How can a binder grip a surface that offers so few large side chains? The target is a cupin from Actinomycetota, and the site mixes glycine-rich loops, which carry two acidic residues, with strands bearing mostly small polar and aliphatic groups. A partner has to find enough to hold while paying for the water it strips from charges and backbone.

Target sequence: MLIDFNAIRETVVPGMNDGEGVVGARMQVNDSGRFVLTRIPSGSSIGVHEQRTSDDINYVISGTGIAVCDGTRENLVPGVCHVCPTGSSHSIVNTGTDDLLLFTFVAAG

Starting binder, a nanobody: QVQLVESGGALVQPGGSLRLSCAASGFLRRNPVGRWYRQAPGKEREWVAGMYPRYDFTSYEDSVKGRFTISRDDARNTVYLQMNSLKPEDTAVYYCNVLSRDEYWGQGTQVTVSS

Predicted structure:
């Protein structure tokens, strides 16, 4: 099976989880879980939220930023993977000047 | 509708200091992202500094680290850029940028550093 994010229309969400600016998402859901190409423009953020059912896995494709997970700052650079475990809360902020582009996966429960 | 007004740009000698102000009018959600950009003649606009109050985070472009400080006065709804140890290469129009759900730009204030 192939998920081609280039063939998925981006949805733009203002104020995601009470964050700043907008977040773009190209999403496919199947029996394995949610597969997302996540785009966070410069200065924008996904606001603080709790992972209640599954881990939120975010691999950084390009750009820079920070994640705050249970009060701990994590630097986001290309090649790192930010994991917010089930039961933890996190936010993700683009503190850079280019888009922060993430591959996001949330496993089916 | 949000309007941003920058002030504080001036002619100053090398080694001098200036404080830029960016006053916002209109409705803004509390603690928006505040940023400063600058544009020198014939160059692209470049990011200088940013503050992310909801995340207790500030960052600076490498050439201004240790010389410039971004700050905010919540009571006056104003973002500041304190610029110390100014150099001729800091000469530019400085633009205030505020990001809430929407992005807002000021019209700019001129900083000139020359003997």
């Amino acid at each position: 099976m192939l998920i081609d994010f280039n063939a998925i229309r981006e949805t733009v969400v203002p104020g995601m989880n009470d964050g700043e600016g907008v977040v773009g998402a190209r999403m496919q859901v199947n029996d394995s879980g949610r597969f997302v190409l996540t785009r966070i423009p410069s200065g924008s953020s996904i606001g603080v939220h709790e992972q209640r059912t599954s881990d939120d896995i975010n691999y950084v494709i390009s750009g820079t930023g920070i994640a705050v997970c249970d009060g701990t700052r994590e630097n986001l650079v290309p090649g790192v993977c930010h994991v917010c475990p089930t039961g933890s809360s996190h936010s993700i902020v683009n503190t850079g000047t280019d888009d922060l582009l993430l591959f996001t996966f949330v496993a089916a429960g | 509708q949000v309007q941003l007004v920058e002030s504080g740009g001036a002619l100053v000698q090398p080694g001098g200091s200036l404080r830029l102000s960016c006053a916002a009018s209109g409705f803004l959600r509390r603690n928006p992202v505040g940023r400063w950009y600058r544009q020198a003649p014939g160059k692209e606009r470049e990011w200088v500094a940013g503050m992310y109050p909801r995340y207790d985070f500030t960052s600076y472009e490498d050439s201004v680290k240790g010389r410039f400080t971004i700050s905010r006065d919540d009571a006056r709804n104003t973002v500041y850029l304190q610029m110390n140890s100014l150099k001729p290469e800091d000469t530019a129009v400085y633009y205030c940028n505020v990001l809430s759900r929407d992005e807002y730009w000021g019209q700019g204030t001129q900083v000139t550093v020359s003997s």

Residues are numbered sequentially along each chain, without an antibody scheme, and CDR1, CDR2 and CDR3 are the nanobody's binding loops. All structures and all shifts in binding described here are computed, and none has been checked by experiment. Each trial alters the running best, initially the starting design, for which no reliable bound pose is predicted.

Problem 1. How does S100R/R101K, which places two positive side chains together in CDR3, compare with the start?

Solution. It ranks worse and is dropped. Neither design settles into a trustworthy pose, so there are no contacts to explain the difference.

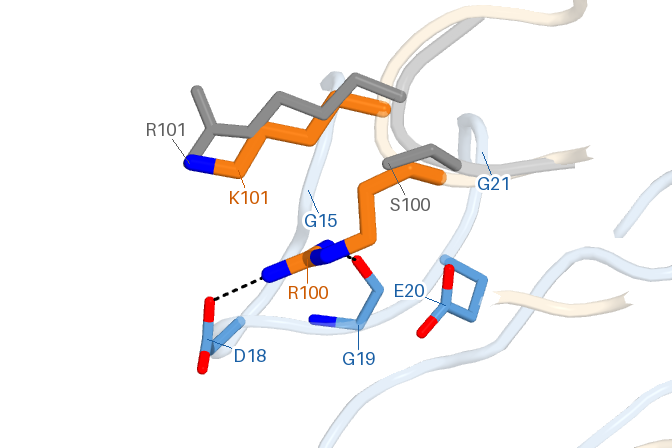
The binder's S100R/R101K near target Gly15 and Asp18 to Gly21, with old side chains in gray, new ones in orange and target residues in blue, as in all the close-ups. These views use one predicted model apiece and draw its polar contacts as dashes; the text goes by what most predictions agree on, which may be fewer bonds.

Problem 2. What follows from V33T/R35P in CDR1 together with D56E in CDR2?

Solution. Computed binding goes down, and the start remains the running best. The pose is still uncertain. Proline removes a backbone hydrogen-bond donor and can distort a chain, but its effect cannot be separated from the other two changes.

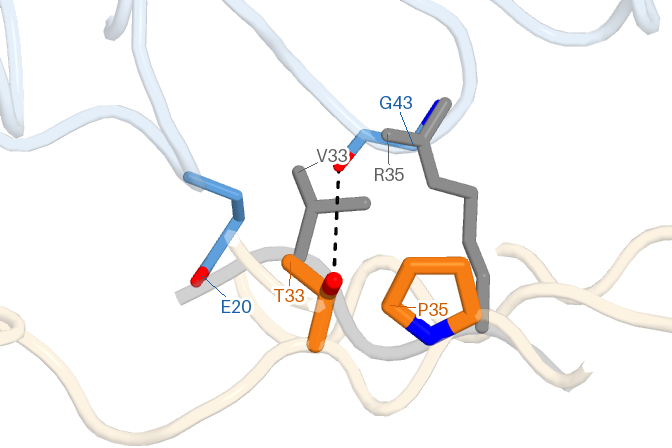
An overlay of the binder's R35P and V33T beside target Glu20 and Gly43.

Problem 3. L99I swaps a CDR3 leucine for its isomer. Does the ranking move?

Solution. The design ranks better and becomes the running best. A credible pose now appears, with binder Ile99 resting against target Glu20 and Gly43. Isoleucine branches closer to the backbone than leucine, which may steady the loop and suit this flat patch.

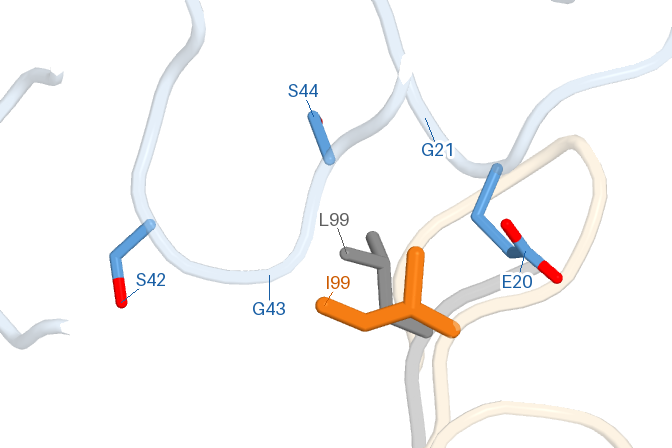
The binder's L99I among target Glu20, Gly21, Ser42, Gly43 and Ser44.

Problem 4. With Ile99 in place, what does N31R/R35L/R54N do across CDR1 and CDR2?

Solution. It ranks far worse and is discarded, with no dependable pose left. Beforehand, binder Arg54 forms salt bridges with target Asp18 and Glu20, binder Arg35 hydrogen-bonds to target Ser42, and binder Asn31 only grazes Glu20. Asparagine cannot replace the charge, nor leucine the hydrogen bond. Either loss could matter, and the new Arg31 evidently does not compensate.

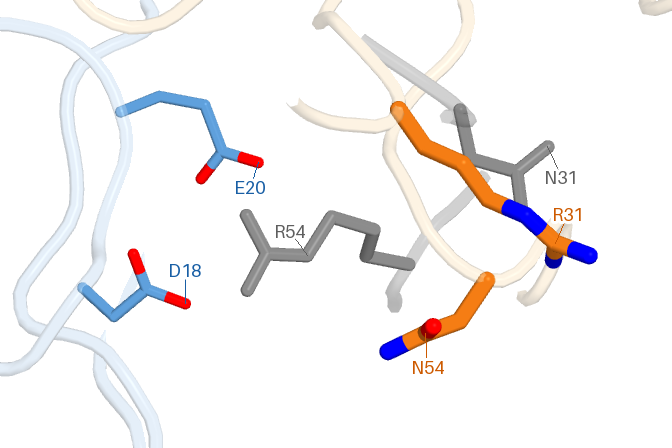
An overlay of the binder's R54N and N31R near target Asp18 and Glu20.

Problem 5. R101G removes a CDR3 side chain altogether. What is the result?

Solution. Computed binding falls sharply, so Arg101 stays. This binder residue merely brushes target Asp18 and Gly21, yet the pose becomes unreliable without it. Such light contact hardly explains the drop; glycine may leave CDR3 too flexible.

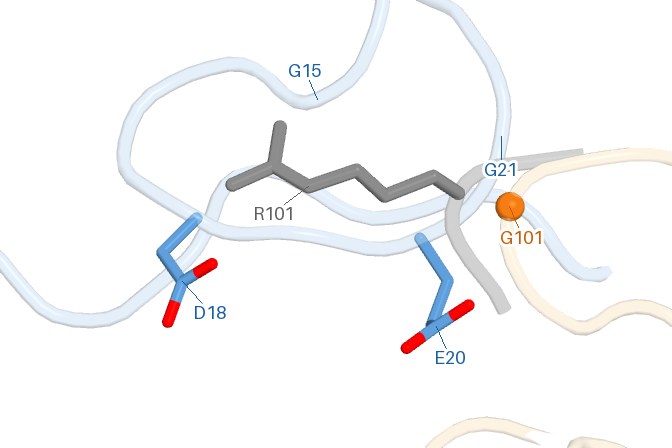
The binder's R101G beside target Gly15, Asp18, Glu20 and Gly21.

Problem 6. How does R29K in CDR1 fare when combined with S100T/R101I in CDR3?

Solution. Computed binding goes up, and all three changes carry forward. Binder Lys29 keeps the salt bridge to target Asp18 but gives up arginine's hydrogen bond to the Gly19 backbone. Binder Thr100 preserves serine's backbone-to-backbone hydrogen bond with target Gly21, and Ile101 lightly touches target Pro14, Gly15 and Gly21. Elsewhere, binder Tyr55 now leans on target Glu20. Two more side chains branched near the backbone might stiffen CDR3, though no single change can claim the gain.

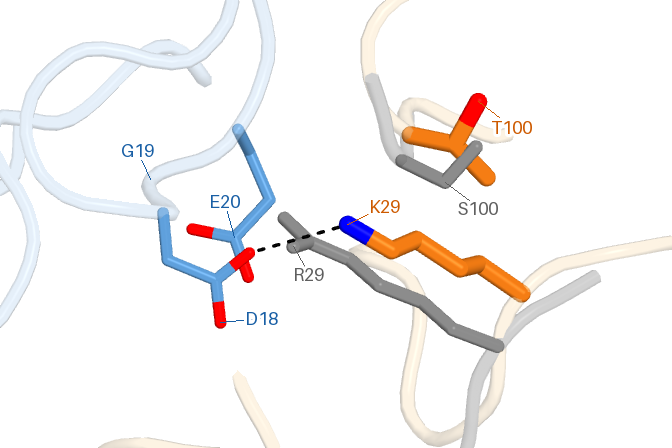
The binder's R29K and S100T near target Asp18, Gly19 and Glu20.

Problem 7. What happens when I101Y puts an aromatic ring in CDR3?

Solution. The variant ranks worse, and Ile101 is retained. Binder Tyr101 makes firmer local contacts, lying against target Gly15 and hydrogen-bonding to Asp18, but binder Tyr55 loses its packing on target Glu20. The larger ring may shift the whole binder, so that a local gain carries a cost elsewhere.

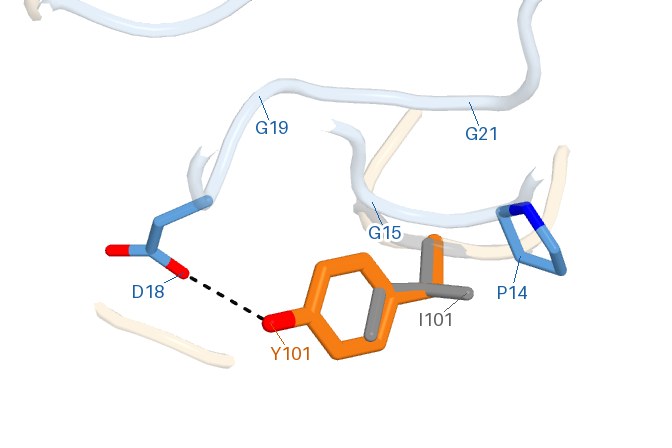
The binder's I101Y with target Pro14, Gly15, Asp18, Gly19 and Gly21.

Problem 8. Where does F57G/T100R/I101S, spanning CDR2 and CDR3, leave the design?

Solution. It ranks far below the running best and is set aside, having no convincing pose. Binder Phe57 had covered target Ile66, Arg73 and Thr95, a surface that glycine cannot fill. The CDR3 changes also replace Thr100, whose backbone bonds to target Gly21, and Ile101, so the blame cannot be assigned to one position.

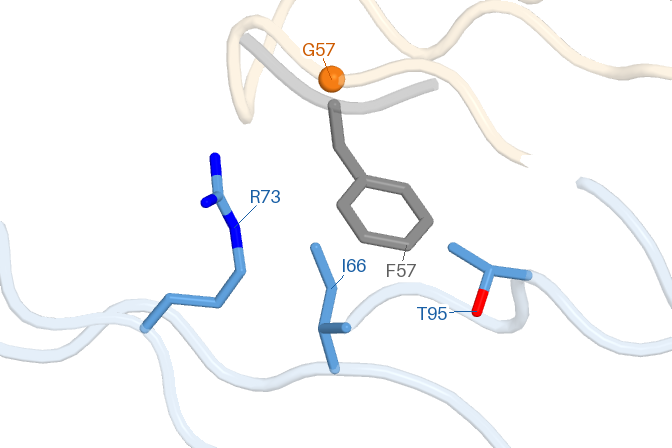
An overlay of the binder's F57G at target Ile66, Arg73 and Thr95.

Problem 9. F57Y adds a hydroxyl to that CDR2 ring. How does it rank?

Solution. It ranks better, and Tyr57 joins the running best. The ring sits on the same target residues, Ile66, Arg73 and Thr95, with no new hydrogen bond, so the contacts leave the gain unexplained. A polar tip may simply suit a patch that is partly polar itself.

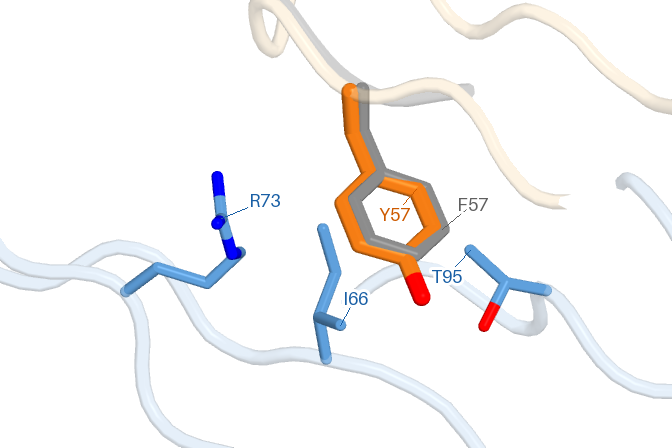
The binder's F57Y against target Ile66, Arg73 and Thr95.

Problem 10. What is the effect of Y55L, an aromatic-to-aliphatic change in CDR2?

Solution. Computed binding drops steeply, and the change is rejected. Binder Tyr55 does two jobs, packing against target Ser45, Ser91 and Val93 while hydrogen-bonding to Glu20 and Ser45. Leucine has neither the flat ring nor the hydroxyl, and the model can no longer place the binder with confidence.

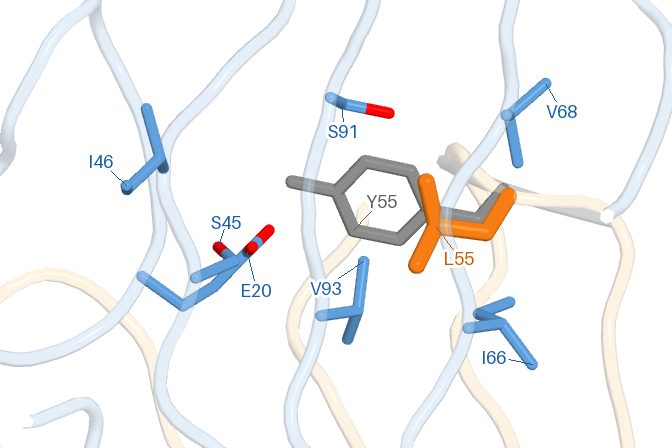
An overlay of the binder's Y55L among target Glu20, Ser45, Val68, Ser91 and Val93.

Problem 11. How does N31L/Y55M, with methionine at that position and leucine in CDR1, compare?

Solution. It ranks much worse and is not kept. A pose survives, in which binder Met55 contacts target Val68 and Val93 and bonds through its backbone to Arg73, but tyrosine's hydrogen bonds are gone. Binder Leu31 skims target Glu20 just as asparagine did. Binder Arg30 gains a salt bridge to target Asp18 and backbone hydrogen bonds at Asp18 and Gly19, without rescuing the design. Taken with Y55L, this suggests that hydrophobic bulk alone is not enough at position 55.

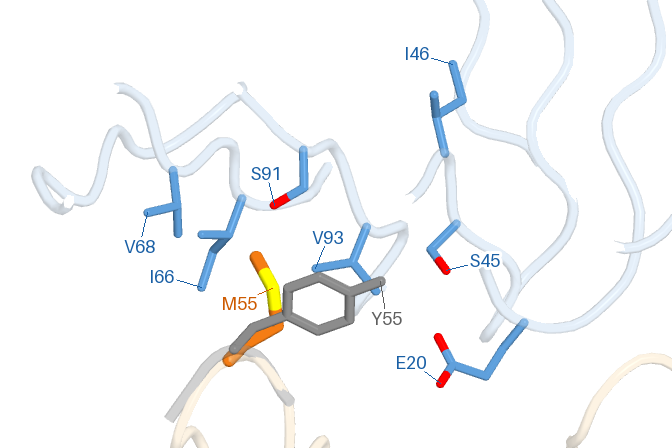
The binder's Y55M among target Glu20, Ser45, Val68, Ser91 and Val93.

Problem 12. T100S/I101R restores two original CDR3 residues. What comes of it?

Solution. Computed binding goes down a long way, so Thr100 and Ile101 remain. The contacts scarcely differ: binder Ser100 keeps the backbone bond to target Gly21, and Arg101 still brushes Pro14 and Gly21. The threonine and isoleucine therefore matter as a pair, perhaps by shaping the loop, although their separate shares are unknown.

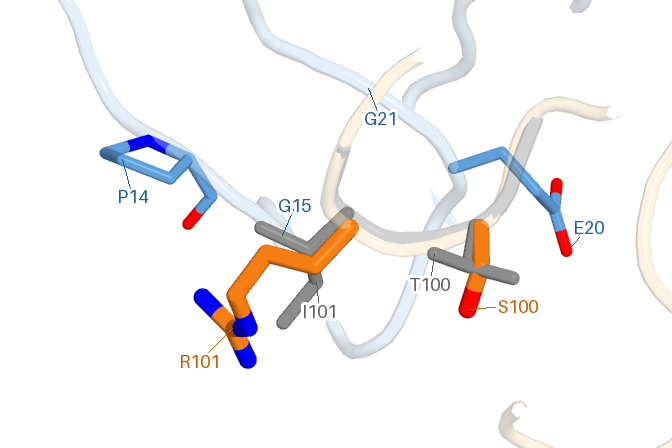
The binder's T100S/I101R near target Pro14, Gly15, Glu20 and Gly21.

Problem 13. What does R30S/Y52F do by removing a CDR1 charge and a CDR2 hydroxyl?

Solution. The pair ranks better and is adopted. Binder position 30 makes no lasting target contact before or after. Binder Phe52 keeps tyrosine's contacts with target Val93 and Thr95 and adds Gly43 and Asn94, suggesting that the plain ring seats more closely, though the two changes are not tested apart. Binder Tyr55 trades its hydrogen bonds to target Glu20 and Ser45 for a backbone bond to Arg73, and binder Arg54 loses its salt bridge to target Asp18. Those polar contacts thus appear dispensable, which points to the ring as Tyr55's main asset.

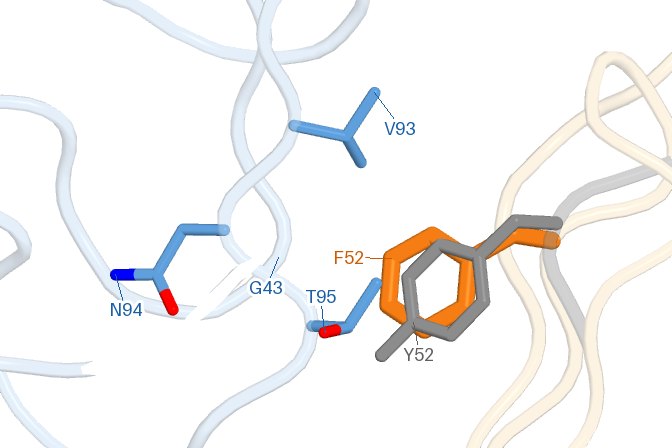
The binder's Y52F with target Gly43, Val93, Asn94 and Thr95.

Problem 14. How does the design respond to F52W/Y55E in CDR2 along with I99L in CDR3?

Solution. It ranks far worse, loses its defined pose and is abandoned. Tryptophan may be too large for the place binder Phe52 occupies. Glutamate replaces a ring on target Ser91 and Val93 with a negative charge near target Glu20. Leucine undoes the Ile99 change that first gave a credible pose. Any of these could contribute.

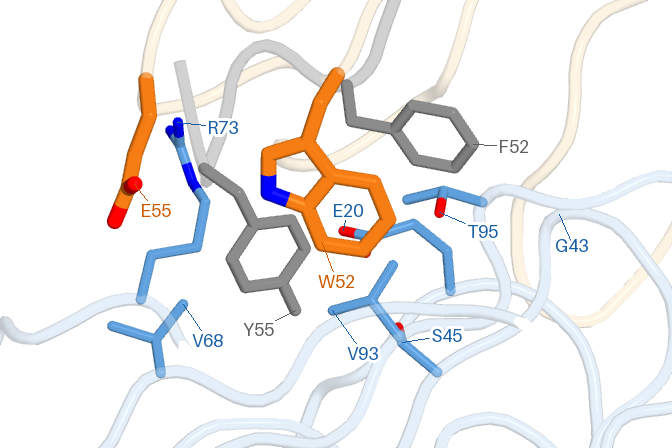
An overlay of the binder's F52W and Y55E near target Glu20, Gly43, Ser45, Val68, Arg73, Val93 and Thr95.

Problem 15. Y57Q substitutes an amide for a phenol in CDR2. What happens?

Solution. Computed binding declines heavily, and Tyr57 stays. Glutamine is polar but lacks the broad face that the binder's tyrosine lays over target Ile66, Arg73 and Thr95, and no secure pose is found. Since phenylalanine also supports a pose, the ring seems essential and the hydroxyl a refinement.

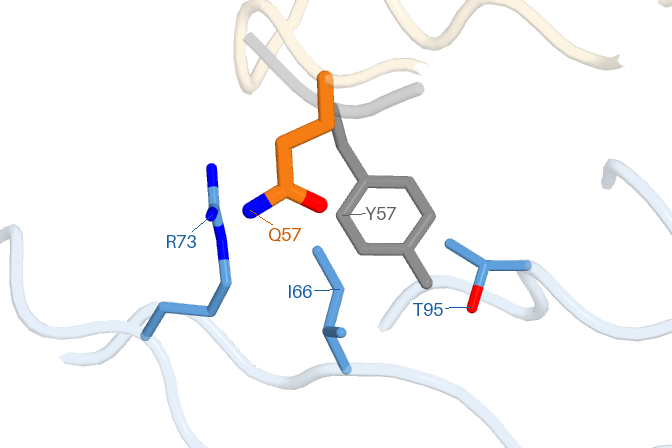
An overlay of the binder's Y57Q at target Ile66, Arg73 and Thr95.

Problem 16. What results from N31G/F52L/T100S, one change in each binding loop?

Solution. The variant ranks far worse, and the running best stands. With the pose in doubt, only the old contacts offer clues. Leucine may not match binder Phe52's coverage of target Gly43 and Val93 to Thr95, while Gly31 and Ser100 could loosen the loops facing target Glu20 and Gly21. The individual effects remain unresolved.

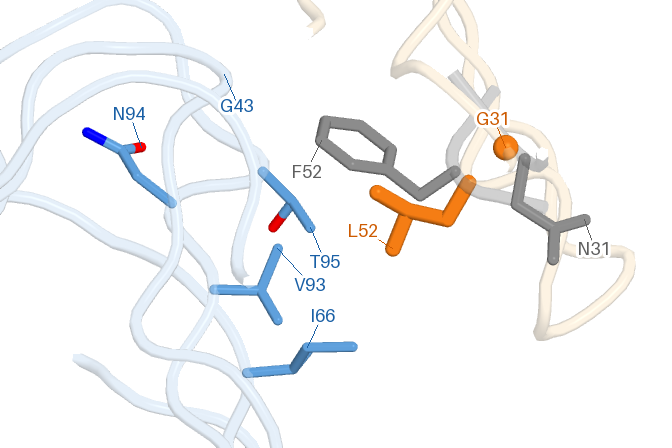
An overlay of the binder's F52L and N31G near target Gly43, Ile66, Val93, Asn94 and Thr95.

The best design overall comes from trial 13. It carries R29K/R30S/Y52F/F57Y/L99I/S100T/R101I, ranks far better than the start and has a confidently predicted interface.

Final sequence: QVQLVESGGALVQPGGSLRLSCAASGFLKSNPVGRWYRQAPGKEREWVAGMFPRYDYTSYEDSVKGRFTISRDDARNTVYLQMNSLKPEDTAVYYCNVITIDEYWGQGTQVTVSS

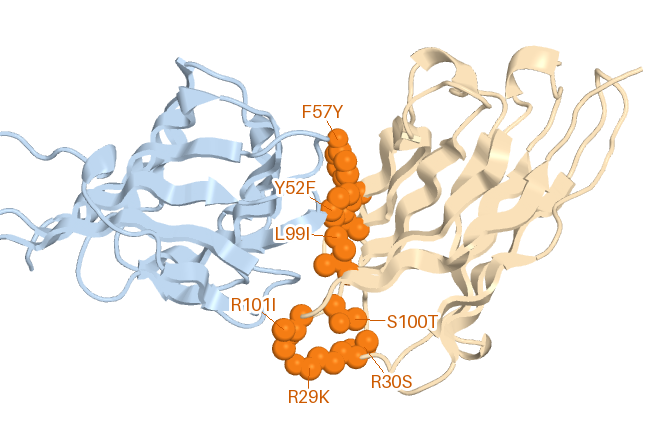
The whole final complex, with the target pale blue, the binder pale orange and side chains that differ from the start shown as orange spheres.

For this target, the predictions favor aromatic rings in CDR2 laid across the strands: binder Phe52 on target Gly43 and Val93 to Thr95, Tyr55 on Ser91 and Val93, and Tyr57 on Ile66, Arg73 and Thr95. In CDR3 they favor side chains branched near the backbone, with Ile99 on target Glu20 and Gly43, Thr100 bonding through its backbone to Gly21, and Ile101 alongside.

Around this core, the modelled binder pairs a positive Arg54 with target Glu20 and a hydrogen-bonding Arg35 with Ser42. Its Val33 and framework Trp47 pack on target Glu20 and Thr97 respectively, and the backbones of its Tyr55 and Asp56 bond to target Arg73.

The predictions disfavor non-aromatic replacements for the CDR2 rings, leucine at 99, glycine or tyrosine at 101, and removing Arg35 and Arg54 together. Extra hydrogen bonds or salt bridges do not by themselves raise computed binding, which seems to depend more on well-seated rings and a well-shaped CDR3.